Target, an HTH LytTR-type domain-containing protein from Bacillales: MIEQIKQNYISLIGLKEETTYSLIADDLYYIESVDSKTFIYDENHVYESNKKLYELEKLLESTHFIRISKNLIVNTMYVDHVRALFNGRFEATLTNGEKVIVNRHYAKSFKEKFLK

Starting binder, a 117-residue nanobody: EVQLVESGGGLVQPGGSLRLSCVGSGRTFDILAMGWYRQAPGQEPEFLARIRSRSIGLYADSVKGRFTISRDLAKSTVYLQMDYLKPEDTAVYYCNAEVVDEEDDAWGQGTQVTVSS

Structure prediction before any mutation:
Amino acid sequence: MIEQIKQNYISLIGLKEETTYSLIADDLYYIESVDSKTFIYDENHVYESNKKLYELEKLLESTHFIRISKNLIVNTMYVDHVRALFNGRFEATLTNGEKVIVNRHYAKSFKEKFLK
Amino acid sequence: EVQLVESGGGLVQPGGSLRLSCVGSGRTFDILAMGWYRQAPGQEPEFLARIRSRSIGLYADSVKGRFTISRDLAKSTVYLQMDYLKPEDTAVYYCNAEVVDEEDDAWGQGTQVTVSS
Repeated sequence: MIEQIKQNYISLIGLKEETTYSLIADDLYYIESVDSKTFIYDENHVYESNKKLYELEKLLESTHFIRISKNLIVNTMYVDHVRALFNGRFEATLTNGEKVIVNRHYAKSFKEKFLK
Repeated sequence: EVQLVESGGGLVQPGGSLRLSCVGSGRTFDILAMGWYRQAPGQEPEFLARIRSRSIGLYADSVKGRFTISRDLAKSTVYLQMDYLKPEDTAVYYCNAEVVDEEDDAWGQGTQVTVSS
């Protein structure tokens, strides 16, 4: 029982202003690749990761995170609502008002994790 | 379609400041994020800054602490405040936008910034 609780405590390493942070995954909103660098967002801050999106996707595969495009992984815990778009895409609005797009290739897995 | 038009470039002395603007038109409600790149002659484009609908901006290390990105959603406009400018900042500065239902970002035509004594 205690070890199952500890298994829900996945942490990521983030860099901000030359300081290294241990970031609890359940507090994070989304992860984005921009210009071949990886950025991790919590509610109010952004951190740089030394890992690629695919590496973070693997680390987070047992969590509420899901890849939604080539460049973006979202934490479905913070998806407030979704709106259908053309060609099988979704616009997801996060609880902080941020909007992200679920691309066609990722829509099925997103629905299975979020819309079940 | 989204069209982007940059303005605010010009000639400035080292240590000076400029504020660039980029105005979107067309499907502006579909703009998800906006950003800035620059390109000097013979160089690859360099990422500078990016912002989504919130106030948290991303910055390249080369400009962190000197450049500030901000966005006015009502005006469909992104700004780049550039302070403590150096000759190495001389380039054409381009605005871009991530747009709903578009695989590729929209790009502006660019505005020249020249930092020279």

The site lay mostly on the target's strands. The binder's CDR2 covered a hydrophobic patch of target V34, F39, Y41 and V46, with binder R50 and R52 pairing with target E32 nearby. CDR1 and CDR3 reached target I101, and CDR3 also touched L85. Numbering runs sequentially along each chain, not by an antibody scheme.

All structures and outcomes here came from computer predictions, not measurements. Each mutant was compared with the baseline, meaning the best design up to that point.

With R52->K + L58->W, predicted affinity fell sharply. In CDR2, R52 had formed a salt bridge with target E32, hydrogen-bonded to the K99 backbone and rested against Y30 and E98, while binder L58 covered the hydrophobic patch. Lysine offers fewer hydrogen-bond donors and tryptophan needs much more room, but the mutant had no reliable pose, so neither explanation could be checked.

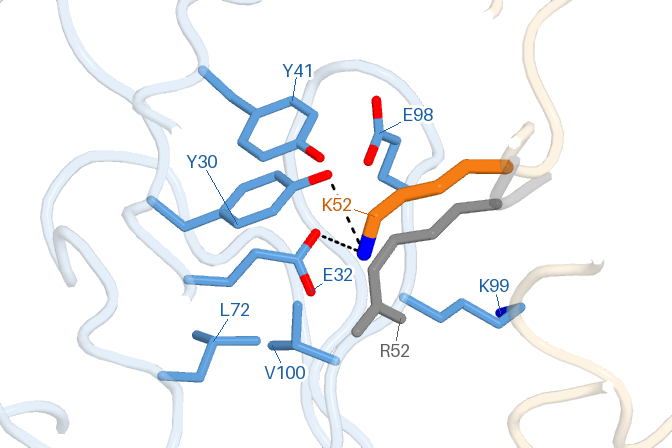
R52->K near target Y30, E32 and K99, with the old side chain gray, the new one orange and target residues blue. Throughout, dashed lines are the polar contacts of just the one model drawn; the text counts only contacts that most of the models share.

When R50->Y + S53->K was made, the binder was predicted to bind worse. The tyrosine still touched target V34, but traded the salt bridge to E32 for a hydrogen bond. Binder S53's backbone had bonded to target E98, whereas the lysine found no stable partner. Either CDR2 swap could have been responsible.

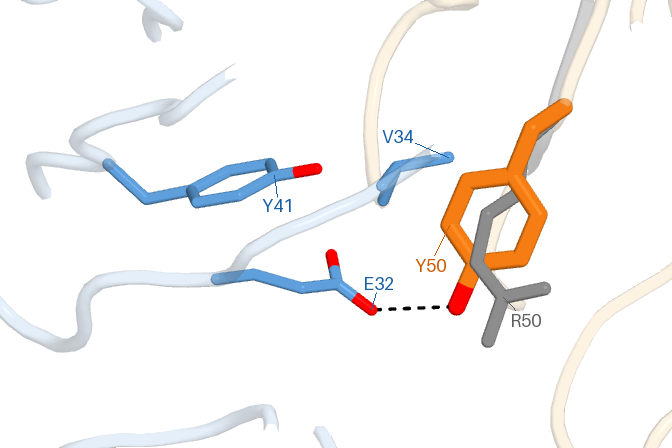
R50->Y beside target E32, V34 and Y41.

For the I56->M + L58->N mutant, modelled affinity declined. Binder I56 had nestled against target Y41, N44, H45 and V46, but methionine only grazed N44. Asparagine kept target F39 and hydrogen-bonded to Y41, yet let go of V34 and V46. A new polar bond apparently could not replace the lost hydrophobic cover.

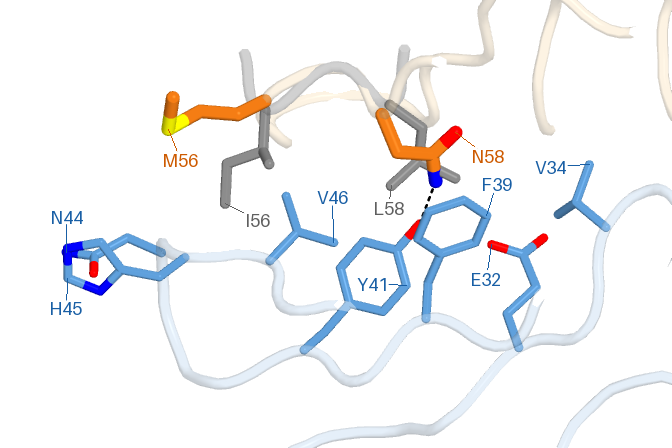
I56->M + L58->N over target V34, F39, Y41, N44 and V46.

V100->D + E103->D, placed in the baseline, shifted predicted binding favorably. In CDR3, valine had lain against target L85 and I101, while its replacement formed a salt bridge with R89 and a hydrogen bond with N103. Binder E103 had only brushed target K70, but the shorter aspartate paired with it. The pose moved, and binder D30 also reached target R89. Matching acids to this basic region probably helped, though neither swap was tested alone. Both were carried forward.

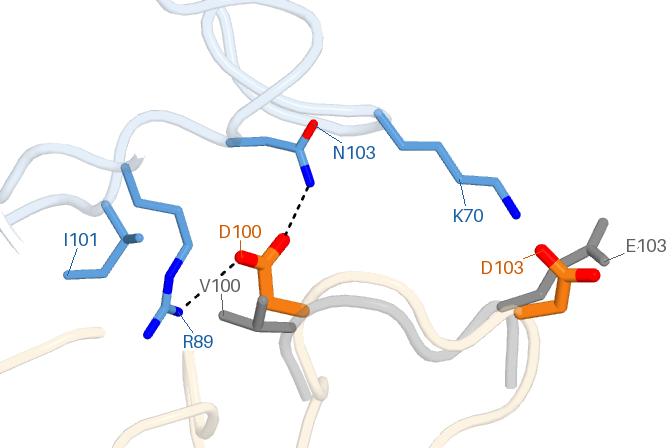
V100->D + E103->D near target K70, R89 and N103, with the old binder laid onto the new pose.

With S53->Y + D100->E, computed affinity dropped steeply. In the new baseline, binder S53 hydrogen-bonded to target E98 and the K99 backbone, whereas tyrosine merely leaned on K99. Glutamate preserved the salt bridge to target R89 but lost the hydrogen bond to N103. Keeping the charge was not enough for this pair, perhaps because both larger side chains gave up short polar bonds.

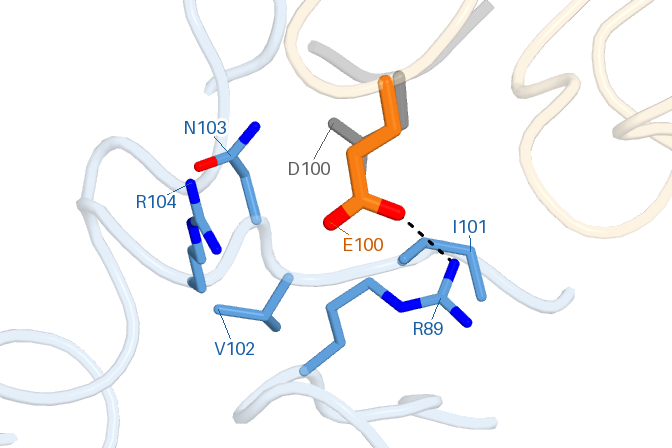
D100->E near target R89 and N103.

Making L32->D gave a binder expected to bind less well. This CDR1 leucine had sat against target I101, which the aspartate hardly reached. A carboxylate beside a hydrophobic side chain can lose water without gaining a partner, a plausible cost here.

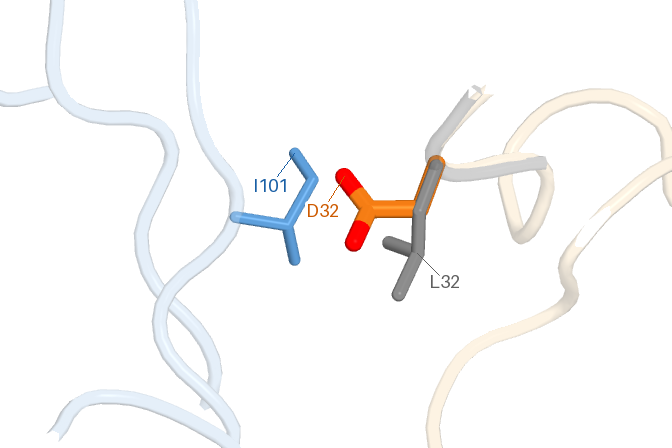
L32->D next to target I101.

For the S53->T mutant, predicted affinity went down. Threonine kept the serine's hydrogen bonds to target E98 and the K99 backbone, so the contacts did not explain the loss. Its extra methyl group may have been awkward in this part of CDR2.

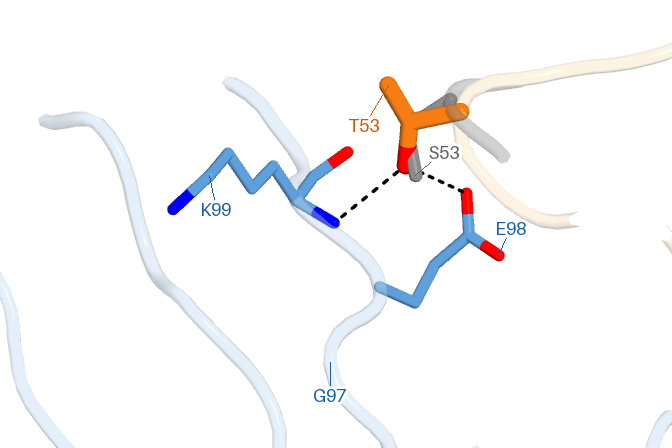
S53->T alongside target G97, E98 and K99.

D30->H moved the baseline's predicted binding in an unfavorable direction. The CDR1 aspartate had paired with target R89, while histidine made no lasting contact. Farther away, binder D101 lost its links to target N103 and R104, so the cost may have extended beyond the missing charge.

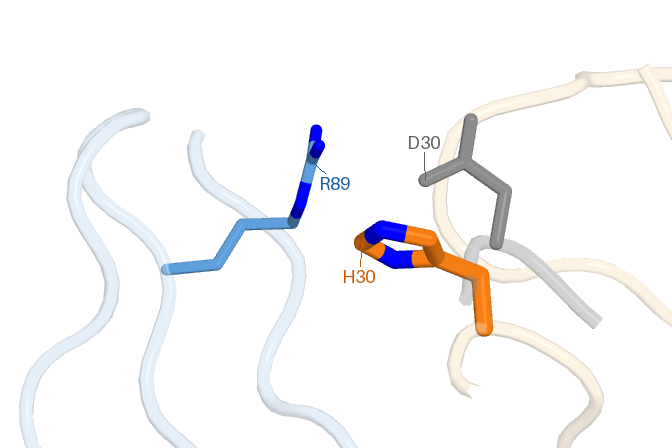
D30->H near target R89.

With L32->A, modelled affinity rose. Alanine gave up the leucine's contact with target I101, but the pose shifted: binder I31 took over I101, T28 met target F86, and framework F47 regained target V34. Binder D30's salt bridge to target R89 disappeared, so it was not indispensable. A small neutral residue seemingly let CDR1 settle differently, suggesting that the earlier aspartate had suffered from its charge more than from the missing leucine. The alanine joined the baseline.

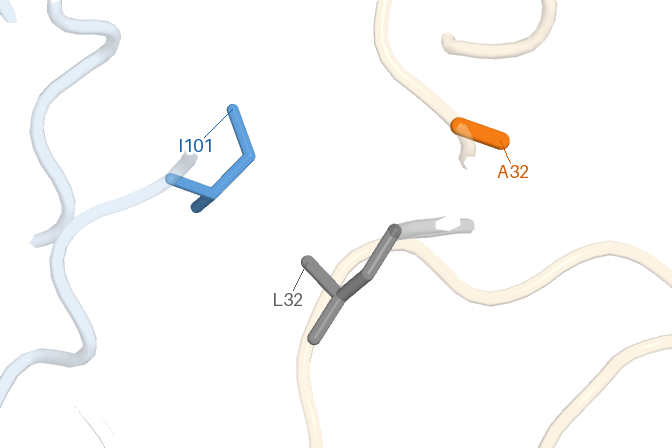
L32->A beside target I101.

Once A32->D + S55->G was made, the binder was predicted to bind far worse. Neither original residue had held a steady contact. Aspartate now pressed against target I101 and glycine skimmed E98, while binder T28 and I31 lost their new contacts. This fitted the earlier trouble with an acid at binder position 32, although glycine might also have loosened CDR2.

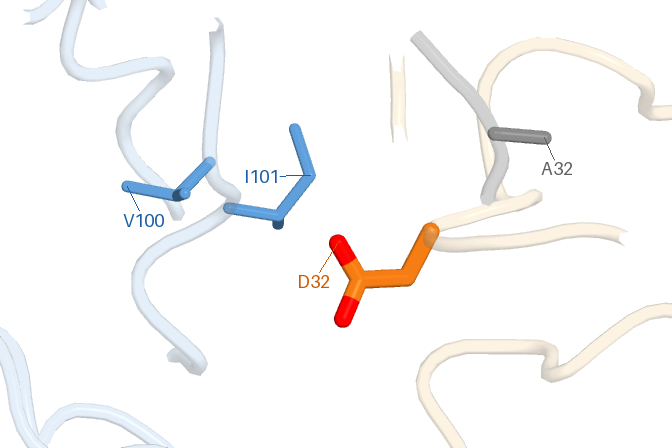
A32->D near target V100 and I101.

For the R50->F + D103->F mutant, computed affinity held roughly steady. Binder R50's salt bridge to target E32 gave way to ring contacts with E32 and V34. Binder D103, by now paired with target R89, became a ring lying against F86. New packing may have offset the lost salt bridges, or one swap may have masked the other. The baseline stayed unchanged.

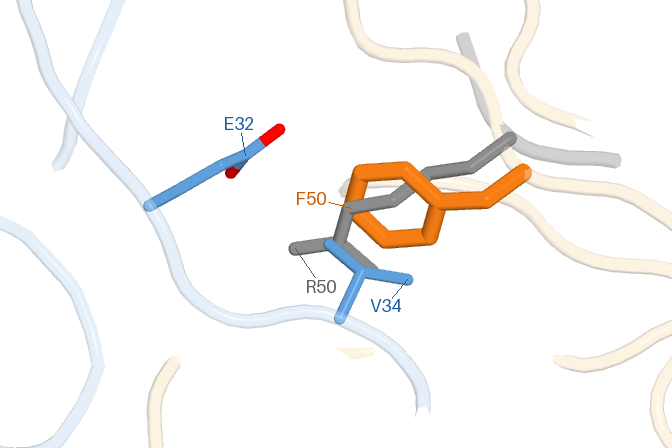
R50->F against target E32 and V34.

G57->A + L58->F, put into the baseline, shifted predicted binding strongly for the worse. Binder position 57 only brushed target V46 either way. Phenylalanine added target Y41 and V46 to the leucine's V34 and F39, but binder R54 lost its hold on target N44 and N96. Extra bulk at either position may have distorted CDR2, despite the wider coverage.

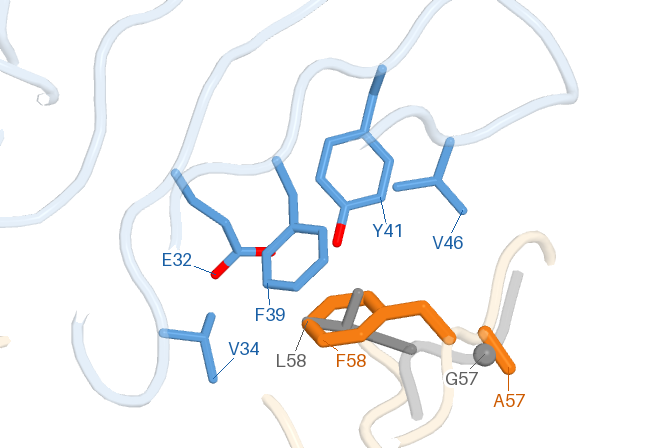
G57->A + L58->F over target V34, F39, Y41 and V46.

With I56->K + D100->Q, expected affinity fell a long way. Lysine kept target Y41 and bonded to the E43 backbone, but abandoned the isoleucine's contacts with N44 and V46. Neutral glutamine stayed on target I101 without the aspartate's salt bridge to R89. The pose moved as well, and weakening both ends of the interface was the likely cause.

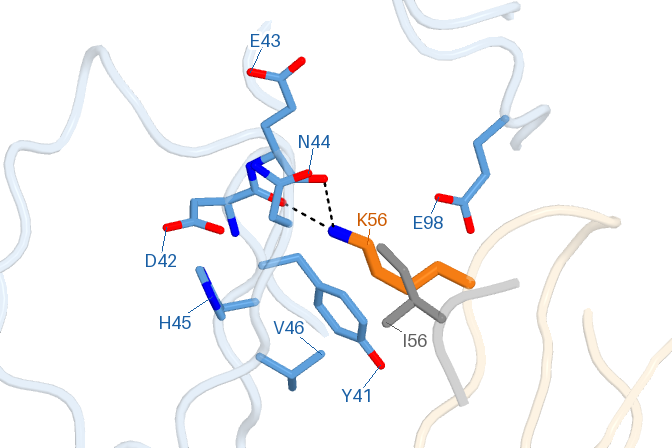
I56->K among target Y41, E43, N44 and V46.

When D100->I + E102->Y was introduced, the model predicted much poorer binding. Isoleucine lay against target L85, E91 and I101, with only a backbone bond to R89 in place of the salt bridge. Binder E102 had paired with target R104 and hydrogen-bonded to H105, whereas tyrosine made just a backbone bond to R89. In this shifted pose, added packing apparently did not make up for the missing acids.

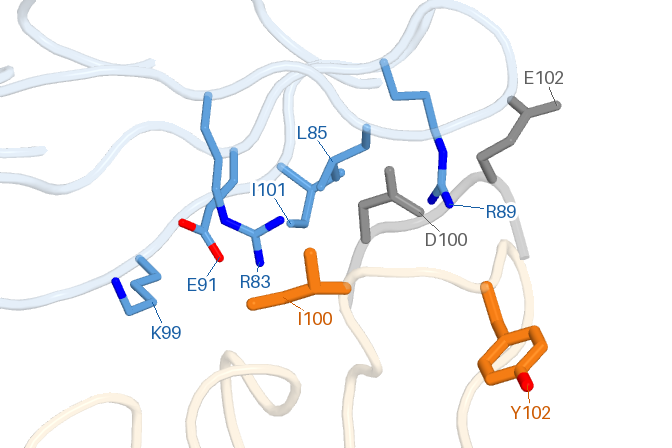
D100->I + E102->Y near target L85, R89, E91 and I101, with the old binder laid onto the new pose.

For the L58->D mutant, predicted affinity declined severely. Leucine had covered target V34 and F39, and with aspartate no trustworthy pose emerged. Putting a negative charge on a hydrophobic patch, near the acidic target E32, was the probable problem. This single swap was the clearest evidence that binder position 58 mattered.

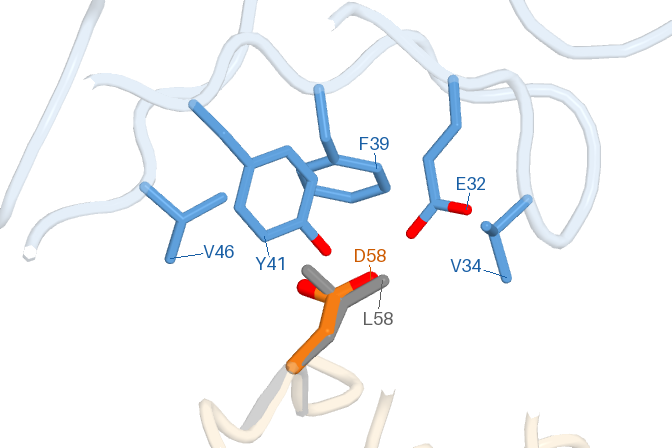
L58->D near target E32, V34 and F39, with the mutant laid onto the earlier design's pose.

V99->W + D103->E in the baseline made modelled binding much less favorable. Binder V99 had touched target I101 and binder D103 had paired with target R89, but neither replacement kept a stable contact. Binder D101 picked up that arginine, while framework D61 lost its salt bridge to target K37. The larger side chains may have disturbed how CDR3 sat.

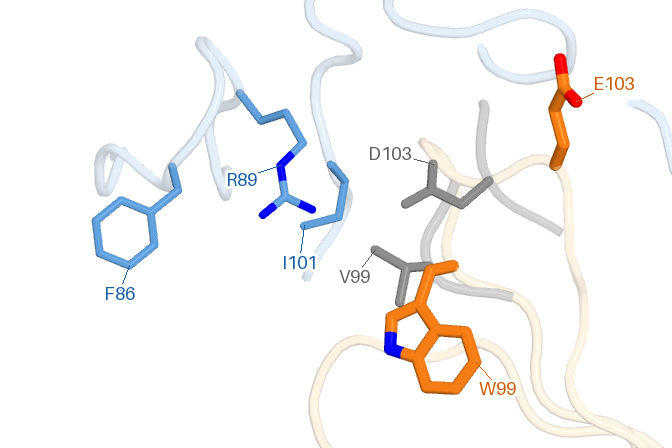
V99->W + D103->E near target F86, R89 and I101.

With R54->G + D104->P, predicted affinity rose. Binder R54 had hydrogen-bonded to target N44 and the N96 backbone and lain along N96, G97 and E98. Glycine retained only the backbone bond to target E98, and binder position 104 had no steady contact before or after. The contacts did not account for the gain. Glycine may have eased the CDR2 turn, or proline may have stiffened CDR3. Both swaps were carried forward.

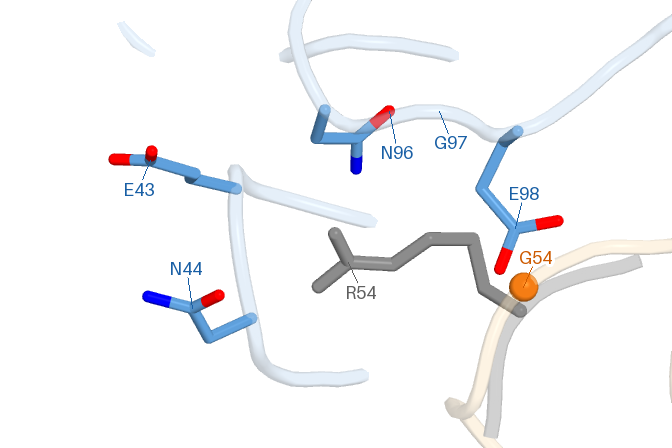
R54->G beside target N44, N96, G97 and E98.

When G57->L + V99->E was made, the binder was expected to bind far worse. Leucine only grazed target V46, as glycine had, and glutamate brushed target F86 and I101 much as valine had. Such small contact changes explained little. The loop may have needed its glycine, or the acid may have been ill-suited to its hydrophobic neighbors.

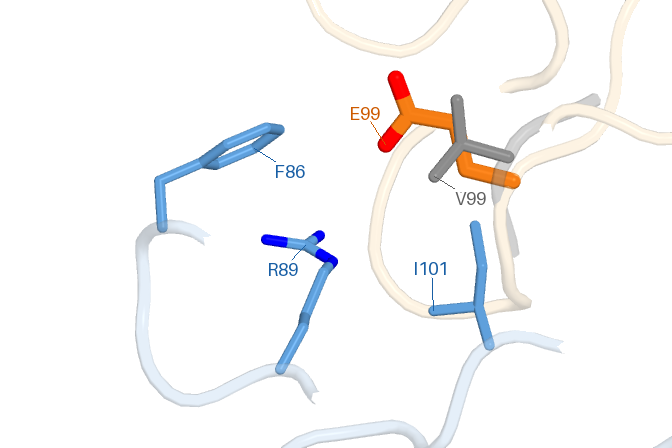
V99->E near target F86, R89 and I101.

The best design overall carried L32->A + R54->G + V100->D + E103->D + D104->P. It was predicted to bind far better than the starting nanobody, with a confidently modelled interface.

Its sequence: EVQLVESGGGLVQPGGSLRLSCVGSGRTFDIAAMGWYRQAPGQEPEFLARIRSGSIGLYADSVKGRFTISRDLAKSTVYLQMDYLKPEDTAVYYCNAEVDDEDPDAWGQGTQVTVSS

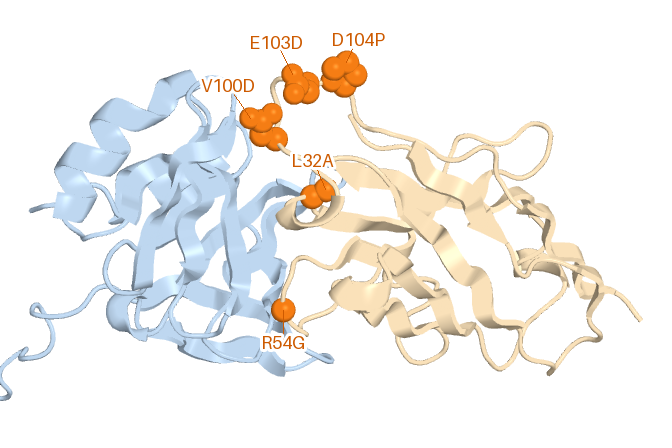
The whole final complex, with the target pale blue, the binder pale orange and side chains that differ from the start as orange spheres.

On the target's hydrophobic patch of V34, F39, Y41 and V46, the predictions favored medium aliphatic side chains, namely binder I56 and L58, with F47 alongside. They also favored keeping binder R52 against target Y30 and E32, and a small serine at binder position 53 to bond with the backbone around target K99. Binder R50 paired with target E32 too, though phenylalanine was tolerated there in one double mutant.

Toward the target's basic region, the predictions favored an acidic CDR3: binder D100 and D103 facing target R89, D101 at target K70 and N103, and E102 at target R104 and H105. Of these, D103 appeared replaceable by a ring on target F86. In CDR1, they favored alanine at binder position 32, with T28 and I31 meeting target F86 and I101.

The swaps most clearly worth avoiding were aspartate at binder positions 32 and 58, threonine at 53 and, in the earlier pose, histidine at 30. Replacing binder G57, V99 or D100 also fared badly, but only paired swaps tested those. Extra contacts alone were a poor guide, since the predictions sometimes preferred a smaller residue that touched less.